A binder for this site on a HEPN domain-containing protein from Pseudomonas has to suit mixed chemistry: the target's helices present nonpolar surface alongside polar and charged side chains, and covering either means displacing water. All structures and changes in binding described here were predicted by computation, and none was measured.

Target sequence: MQQLAHEERLSGQKIKKERLEELYILVCHWGNLFFSQYMSLNLVMEGHIDYNEYLDRTSTKDLGGFDFSRIEMIIDIYGAQLGPSYEKVMEAREAINEVNAAHKFAYKQGRPGDVYKRPAADAQMAFGEACDELKRVISEAARAA

Starting minibinder, 63 residues: MKTKEDMEQKIKLLLLYFRFYTGKISLKILKKLLKKVEKMSKEELEKYLKELEKEYEKIEKKK

Predicted structure:
Amino acid sequence: MQQLAHEERLSGQKIKKERLEELYILVCHWGNLFFSQYMSLNLVMEGHIDYNEYLDRTSTKDLGGFDFSRIEMIIDIYGAQLGPSYEKVMEAREAINEVNAAHKFAYKQGRPGDVYKRPAADAQMAFGEACDELKRVISEAARAA
Amino acid sequence: MKTKEDMEQKIKLLLLYFRFYTGKISLKILKKLLKKVEKMSKEELEKYLKELEKEYEKIEKKK
């Protein structure tokens, strides 16, 4: 009984560490897709390219296909202490989504986009900072596992 | 070009792009560069921004 329980505990620790390492990689992929997509959108806000060129520059495998459910599952099961750091990334994502939606609406009406540059940049910088902090906290949790 | 603050913000976004999209800048290097940017004059910021924008457009043209 004690030997079997010990082996189950060691196996659980290994699984937790592996899932946290996977989570780190998923967050890296999220950041890569994020900046690949939204740097081009900033150029639309500046008036340097139109929306069709932005769409041409953006991969069809963008953030729309990213598996956010996998991230949330790992945090819910293995990384409850990561919740606050994850929430900051999600808050920055929501801020970006709000700016981008307002800009798209204005663009469809033929209005200039330069008023959206500052709030978009602020939200993008907040995302980068939150993303790096989340990766730091994941690393600490994985090492402790 | 716009204010010193506007140039600093654009530079920071480009450095984040190079860190996250290209992977060429580590977090340690990013933090070091951000400290240098805080100390740059308006003229130094303008020069650095032009260099970063040129590199960004090279990457985008290869897509």
């Amino acid at each position: 009984m004690q030997q079997l329980a010990h082996e189950e505990r060691l196996s659980g620790q290994k699984i937790k560490k592996e899932r946290l390492e996977e989570l780190y990689i998923l967050v890296c992929h999220w950041g890569n897709l994020f900046f690949s997509q939204y740097m081009s959108l900033n150029l639309v806000m500046e008036g340097h390219i139109d929306y069709n060129e932005y769409l041409d520059r953006t991969s069809t495998k963008d953030l729309g296909g990213f598996d956010f459910s996998r991230i949330e599952m790992i945090i819910d099961i293995y990384g409850a202490q990561l919740g606050p750091s994850y929430e900051k990334v999600m808050e920055a994502r929501e801020a970006i989504n709000e700016v981008n939606a307002a800009h798209k609406f204005a663009y469809k009406q033929g209005r200039p986009g330069d008023v959206y540059k500052r709030p978009a940049a602020d939200a993008q910088m907040a995302f980068g900072e939150a993303c790096d902090e989340l990766k730091r906290v994941i690393s600490e949790a994985a090492r402790a596992a | 070009m716009k204010t010193k603050e506007d140039m600093e913000q654009k530079i920071k976004l480009l450095l984040l792009y190079f860190r996250f999209y290209t992977g060429k800048i580590s977090l340690k290097i990013l933090k070091k560069l951000l400290k240098k940017v805080e100390k740059m004059s308006k003229e130094e910021l303008e020069k650095y921004l032009k260099e970063l924008e040129k590199e960004y457009e090279k990457i985008e043209k290869k897509k």

The starting binder met the target mainly through its first helix. Its L13, L14, L16, Y17 and F20 covered a patch including target F35, M39, A121 and M125, with salt bridges on either side. From the third helix, binder Y56 rested against target M39 and L43.

The first trial changed L to N at position 13, in the first helix, and was predicted to bind worse. Leucine had rested on target A121, whereas the asparagine variant could not be placed reliably. A polar amide may suit this nonpolar spot poorly, but there were no dependable new contacts to confirm that.

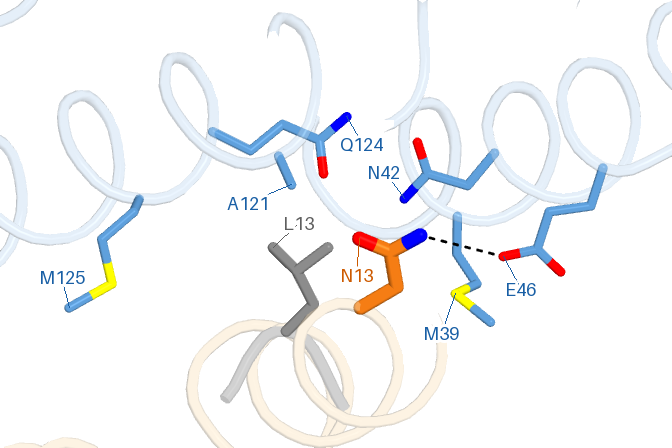
L to N at position 13, with the old side chain gray, the new one orange and target residues, including A121 and M125, blue. Here and below, any dashes link polar atoms that lie close in one sampled model; the description keeps to bonds found in a majority of the models.

Trial 2, L to M at position 16 of the same helix, was predicted to stabilize the complex. Methionine kept leucine's contacts with target F35 and M125 and also reached G128, where the absence of a side chain plausibly left room for a longer, flexible partner. Nearby, binder L13 gained target F35 and Y38, while binder Y21 lost a backbone hydrogen bond with target N32. M16 was carried forward.

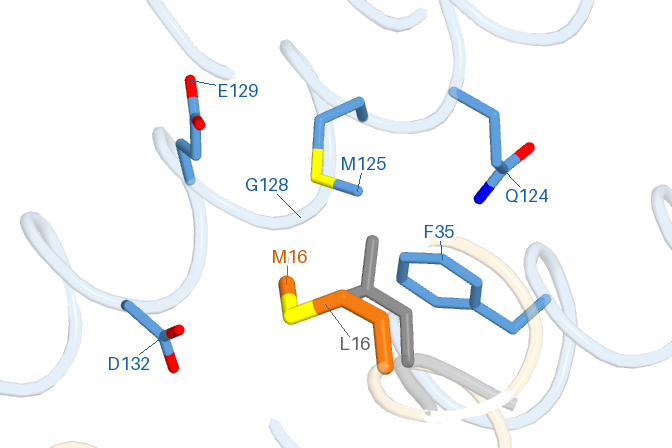
L to M at position 16, with target F35, M125 and G128.

In trial 3, D to V at position 6, early in the first helix, was disfavored by the calculation. Aspartate had formed a salt bridge with target R118, while valine found no lasting partner. Losing the charge pair was the likely cost.

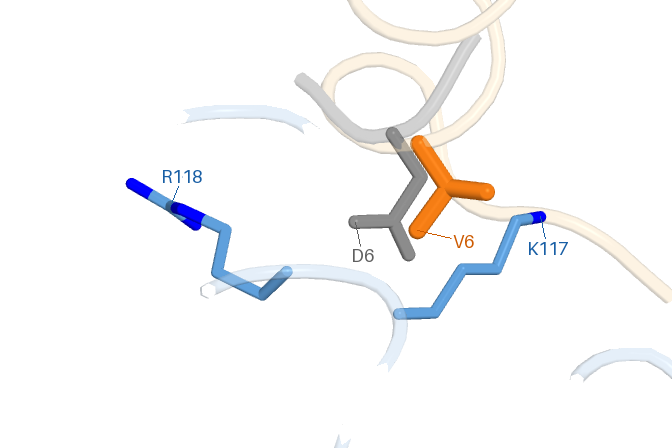
D to V at position 6, with target K117 and R118.

Trial 4 changed R to Y at position 19, late in that helix, and the predicted effect was strongly negative. Arginine had paired with target D132, despite lying near the like charge of target K135. A neutral ring cannot replace that salt bridge, which may explain the result, although the variant's position on the target was uncertain.

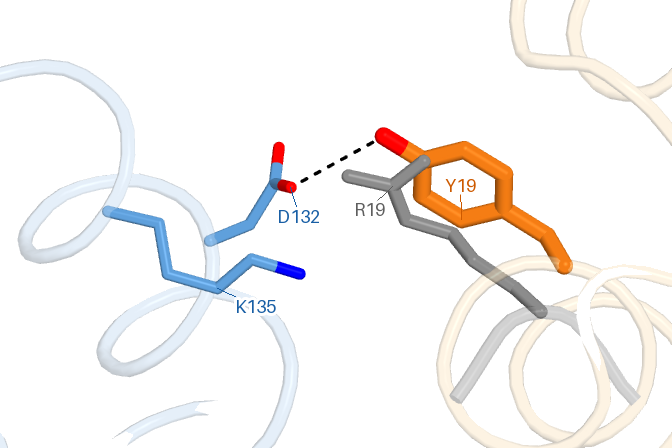
R to Y at position 19, with target D132 and K135.

Trial 5 combined Q to M at position 9, in the first helix, with L to K at position 27, in the second, and was predicted to bind better. Glutamine had touched target A121 and hydrogen-bonded to D122; methionine lay against target K117, R118 and A121, perhaps using the hydrocarbon stems of the charged side chains. Lysine settled against target D132, which leucine had only grazed. Neither change was tested alone, and both were kept.

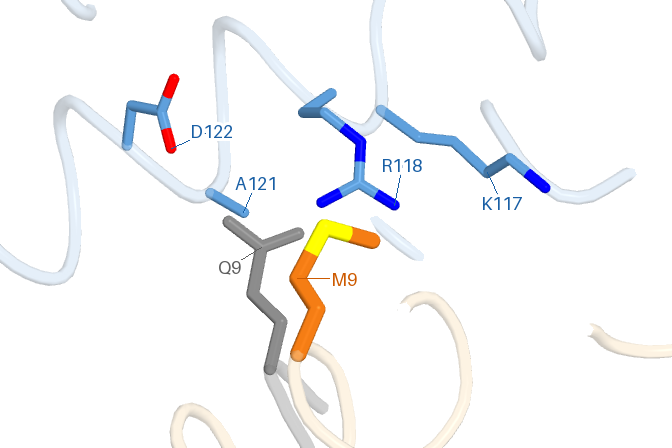
Q to M at position 9, with target K117, R118, A121 and D122.

For trial 6, K to L at position 12 and Y to L at position 17, both in the first helix, were together predicted to destabilize the complex. Position 12 touched target M125 either way. At position 17, leucine retained target F35 and S36 but lost tyrosine's contact with M39. Reduced coverage was a plausible cause, though the two changes could not be separated.

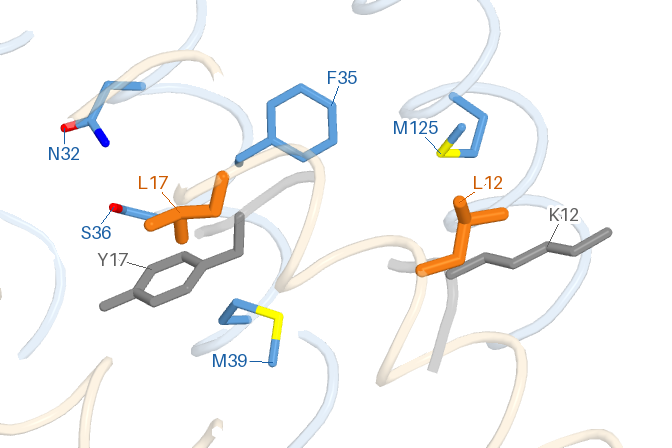
Y to L at position 17 and K to L at position 12, with target F35, S36, M39 and M125.

Trial 7 paired L to K at position 13 with E to A at position 57, in the third helix, and was far less likely to bind, by the model. In the best design so far, L13 had nestled against target A121, Q124 and M125, and binder E57 had formed a salt bridge with target R57. No trustworthy arrangement emerged for the variant. Burying a charge, removing the bridge, or both could have been responsible.

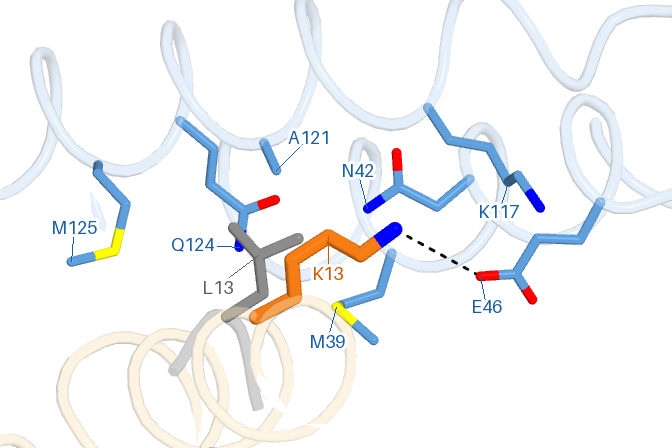
L to K at position 13, with target A121, Q124 and M125.

The change in trial 8, K to T at position 63 in the binder's terminal loop, had a negative predicted effect. Lysine had hydrogen-bonded to target S36, whereas the shorter threonine only brushed target T60 and K61. A new salt bridge between binder E60 and target K61 apparently did not compensate.

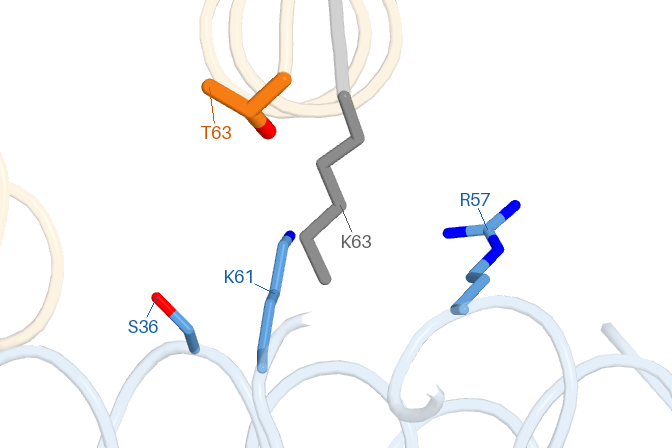
K to T at position 63, with target S36, R57 and K61.

Trial 9 joined E to W at position 5, early in the first helix, with L to N at position 13, and was predicted to bind worse. Tryptophan leaned on target R118, which glutamate had hardly reached, while binder M9 lost that contact. Asparagine stayed against target A121 and M125 and hydrogen-bonded to Q124 and the A121 backbone. Those bonds may not have repaid the cost of stripping water from an amide, although tryptophan could also have contributed.

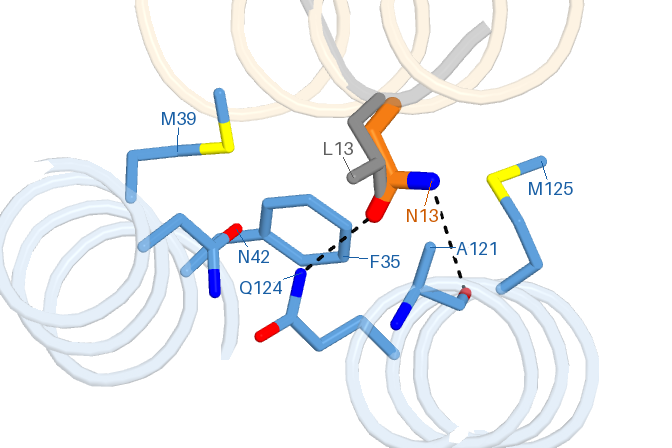
L to N at position 13, with target M39, A121, Q124 and M125.

In trial 10, Y to M at position 21, near the end of the first helix, was favored by the calculation. Methionine touched target N32 and S36, as tyrosine had, but lacked the backbone hydrogen bond with N32. Binder F20 and K27 also lost contact with target D132, and binder Y17 with target S36, so the contacts did not explain the gain. M21 was carried forward.

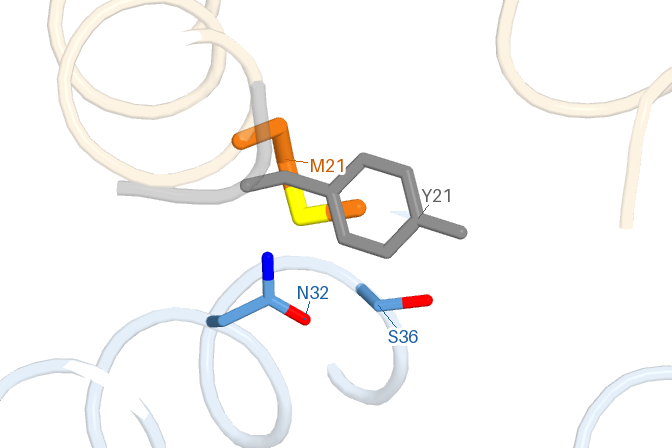
Y to M at position 21, with target N32 and S36.

Trial 11 made two changes, F to Q at position 20 in the first helix and L to R at position 30 in the second, and was predicted to destabilize the complex. Phenylalanine had covered target G31, F35, G128 and C131. Glutamine kept only F35 of these, while hydrogen-bonding to target D132 and K135. Position 30 went from having no stable partner to skimming target M125.

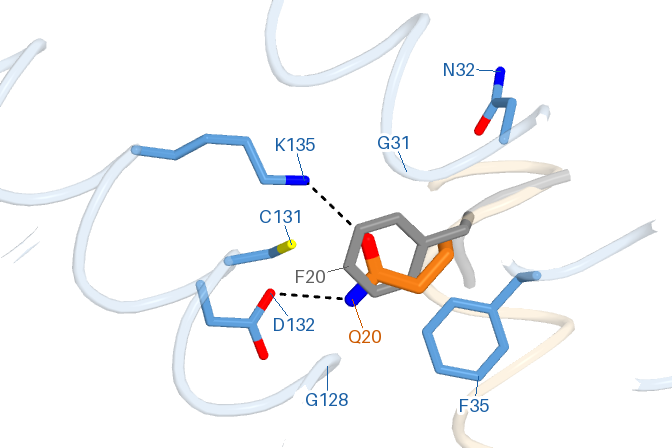
F to Q at position 20, with target G31, F35, G128 and C131.

Trial 12 combined D to E at position 6 with F to Q at position 20, and the predicted effect was negative. Aspartate's faint contact with target R118 disappeared with glutamate. Glutamine again traded much of the ring's packing for hydrogen bonds to target D132 and K135, making the shared change a suspect.

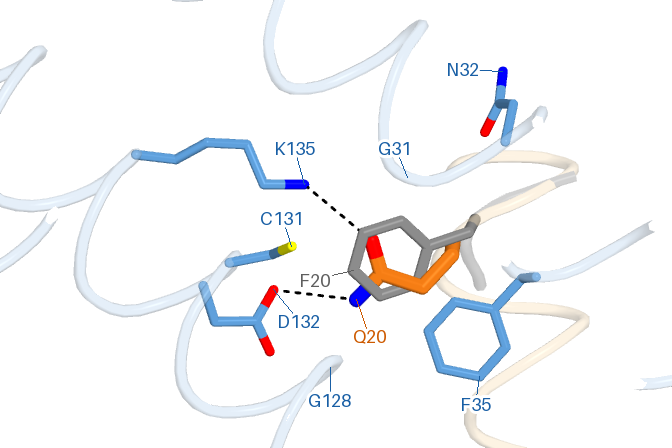
F to Q at position 20, with target F35, D132 and K135.

Trial 13 tested F to Q at position 20 alone, and it was predicted to bind worse. Glutamine touched target F35 and hydrogen-bonded to D132, but lost G31, G128 and C131. This change was therefore unfavorable by itself, probably because a broad ring fills the space over the target's glycines better than a slender polar chain.

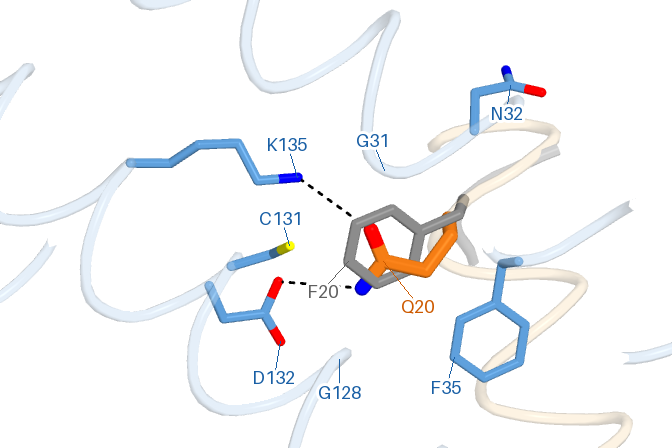
F to Q at position 20, with target G31, F35, G128, C131 and D132.

In trial 14, M to G at position 9 and K to Q at neighboring position 10 left the design less likely to bind, by the model. Glycine gave up methionine's contacts with target K117, R118 and A121, and glutamine reduced the salt bridge with target E46 to a hydrogen bond. Either loss could have mattered, as could glycine's tendency to loosen helices.

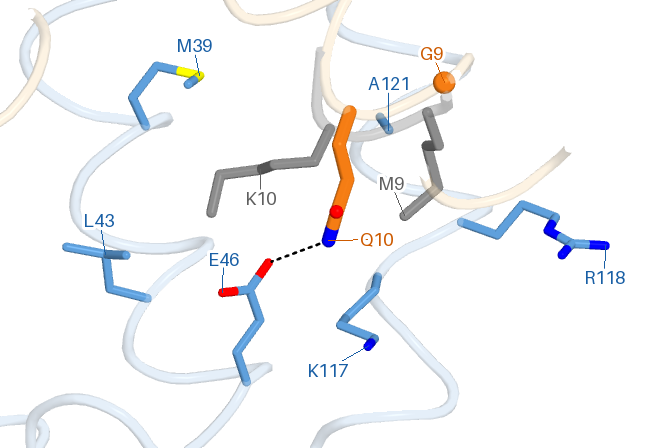
K to Q at position 10 and M to G at position 9, with target E46, K117, R118 and A121.

Trial 15, M to F at position 21, was disfavored by the calculation. Phenylalanine stayed against target N32 and restored the backbone hydrogen bond, but lost target S36. Since methionine outperformed both aromatic residues tried here, a flexible chain may fit this polar edge better than a rigid ring.

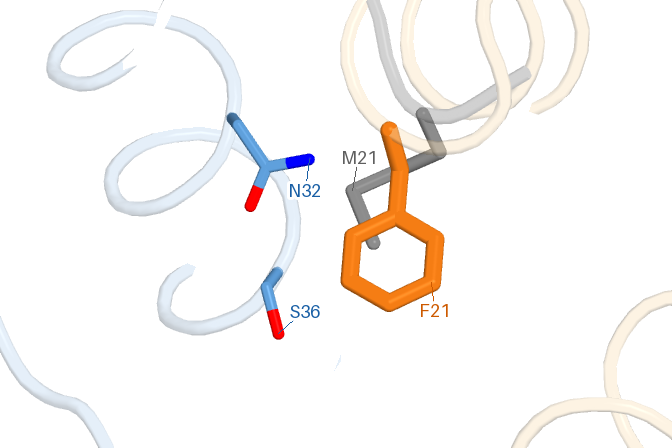
M to F at position 21, with target N32 and S36.

Trial 16 changed L to H at position 13 and was predicted to bind far worse. Histidine preserved leucine's contacts with target M39, A121, Q124 and M125 and added hydrogen bonds to N42 and Q124, while binder M9 lost target K117. The contacts alone did not explain so large a drop. A penalty for burying polar atoms would fit asparagine, lysine and histidine alike.

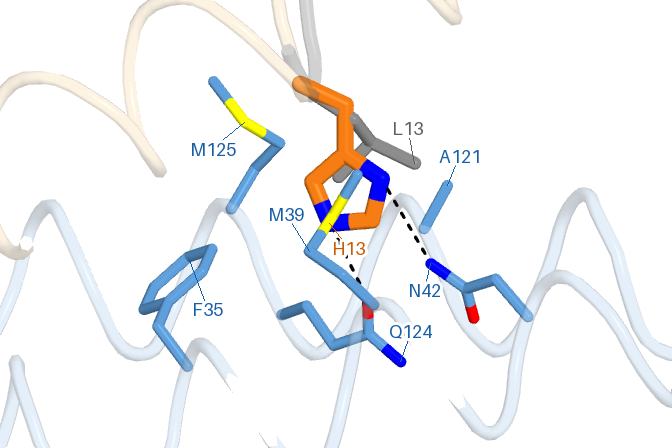
L to H at position 13, with target M39, N42, A121, Q124 and M125.

The best design overall came from trial 10 and was predicted to bind far better than the start. It carried Q to M at position 9, L to M at position 16, Y to M at position 21 and L to K at position 27.

Final sequence: MKTKEDMEMKIKLLLMYFRFMTGKISKKILKKLLKKVEKMSKEELEKYLKELEKEYEKIEKKK

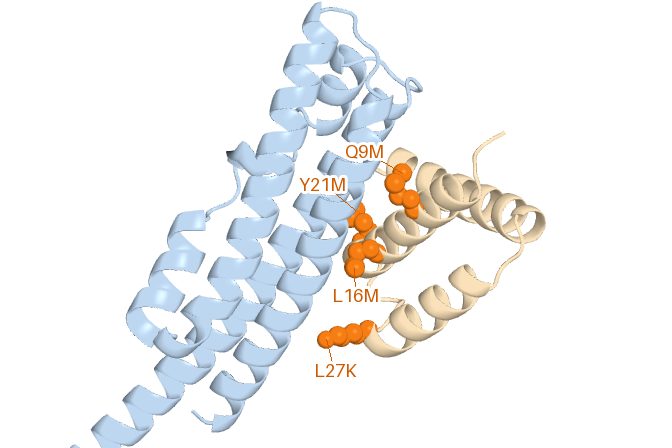
The whole final complex, with the target pale blue, the binder pale orange and the side chains that differ from the start as orange spheres.

Against this target, the predictions favored a binder helix with a nonpolar center: leucine at position 13 against target M39, A121 and M125, methionine at 16 reaching target G128, and phenylalanine at 20 over target G31, F35 and C131. They also preferred methionine to an aromatic ring at 21. Support for binder M9, Y17 and K27 came only from paired changes.

Around that center, the favored designs kept complementary charges, with binder D6 near target R118, binder R19 at target D132 and, less certainly, binder K10 at target E46. They also kept binder K63 within hydrogen-bonding reach of target S36. The predictions argued against removing these outer polar contacts, and against putting polar side chains at binder positions 13 and 20, even when those offered new hydrogen bonds.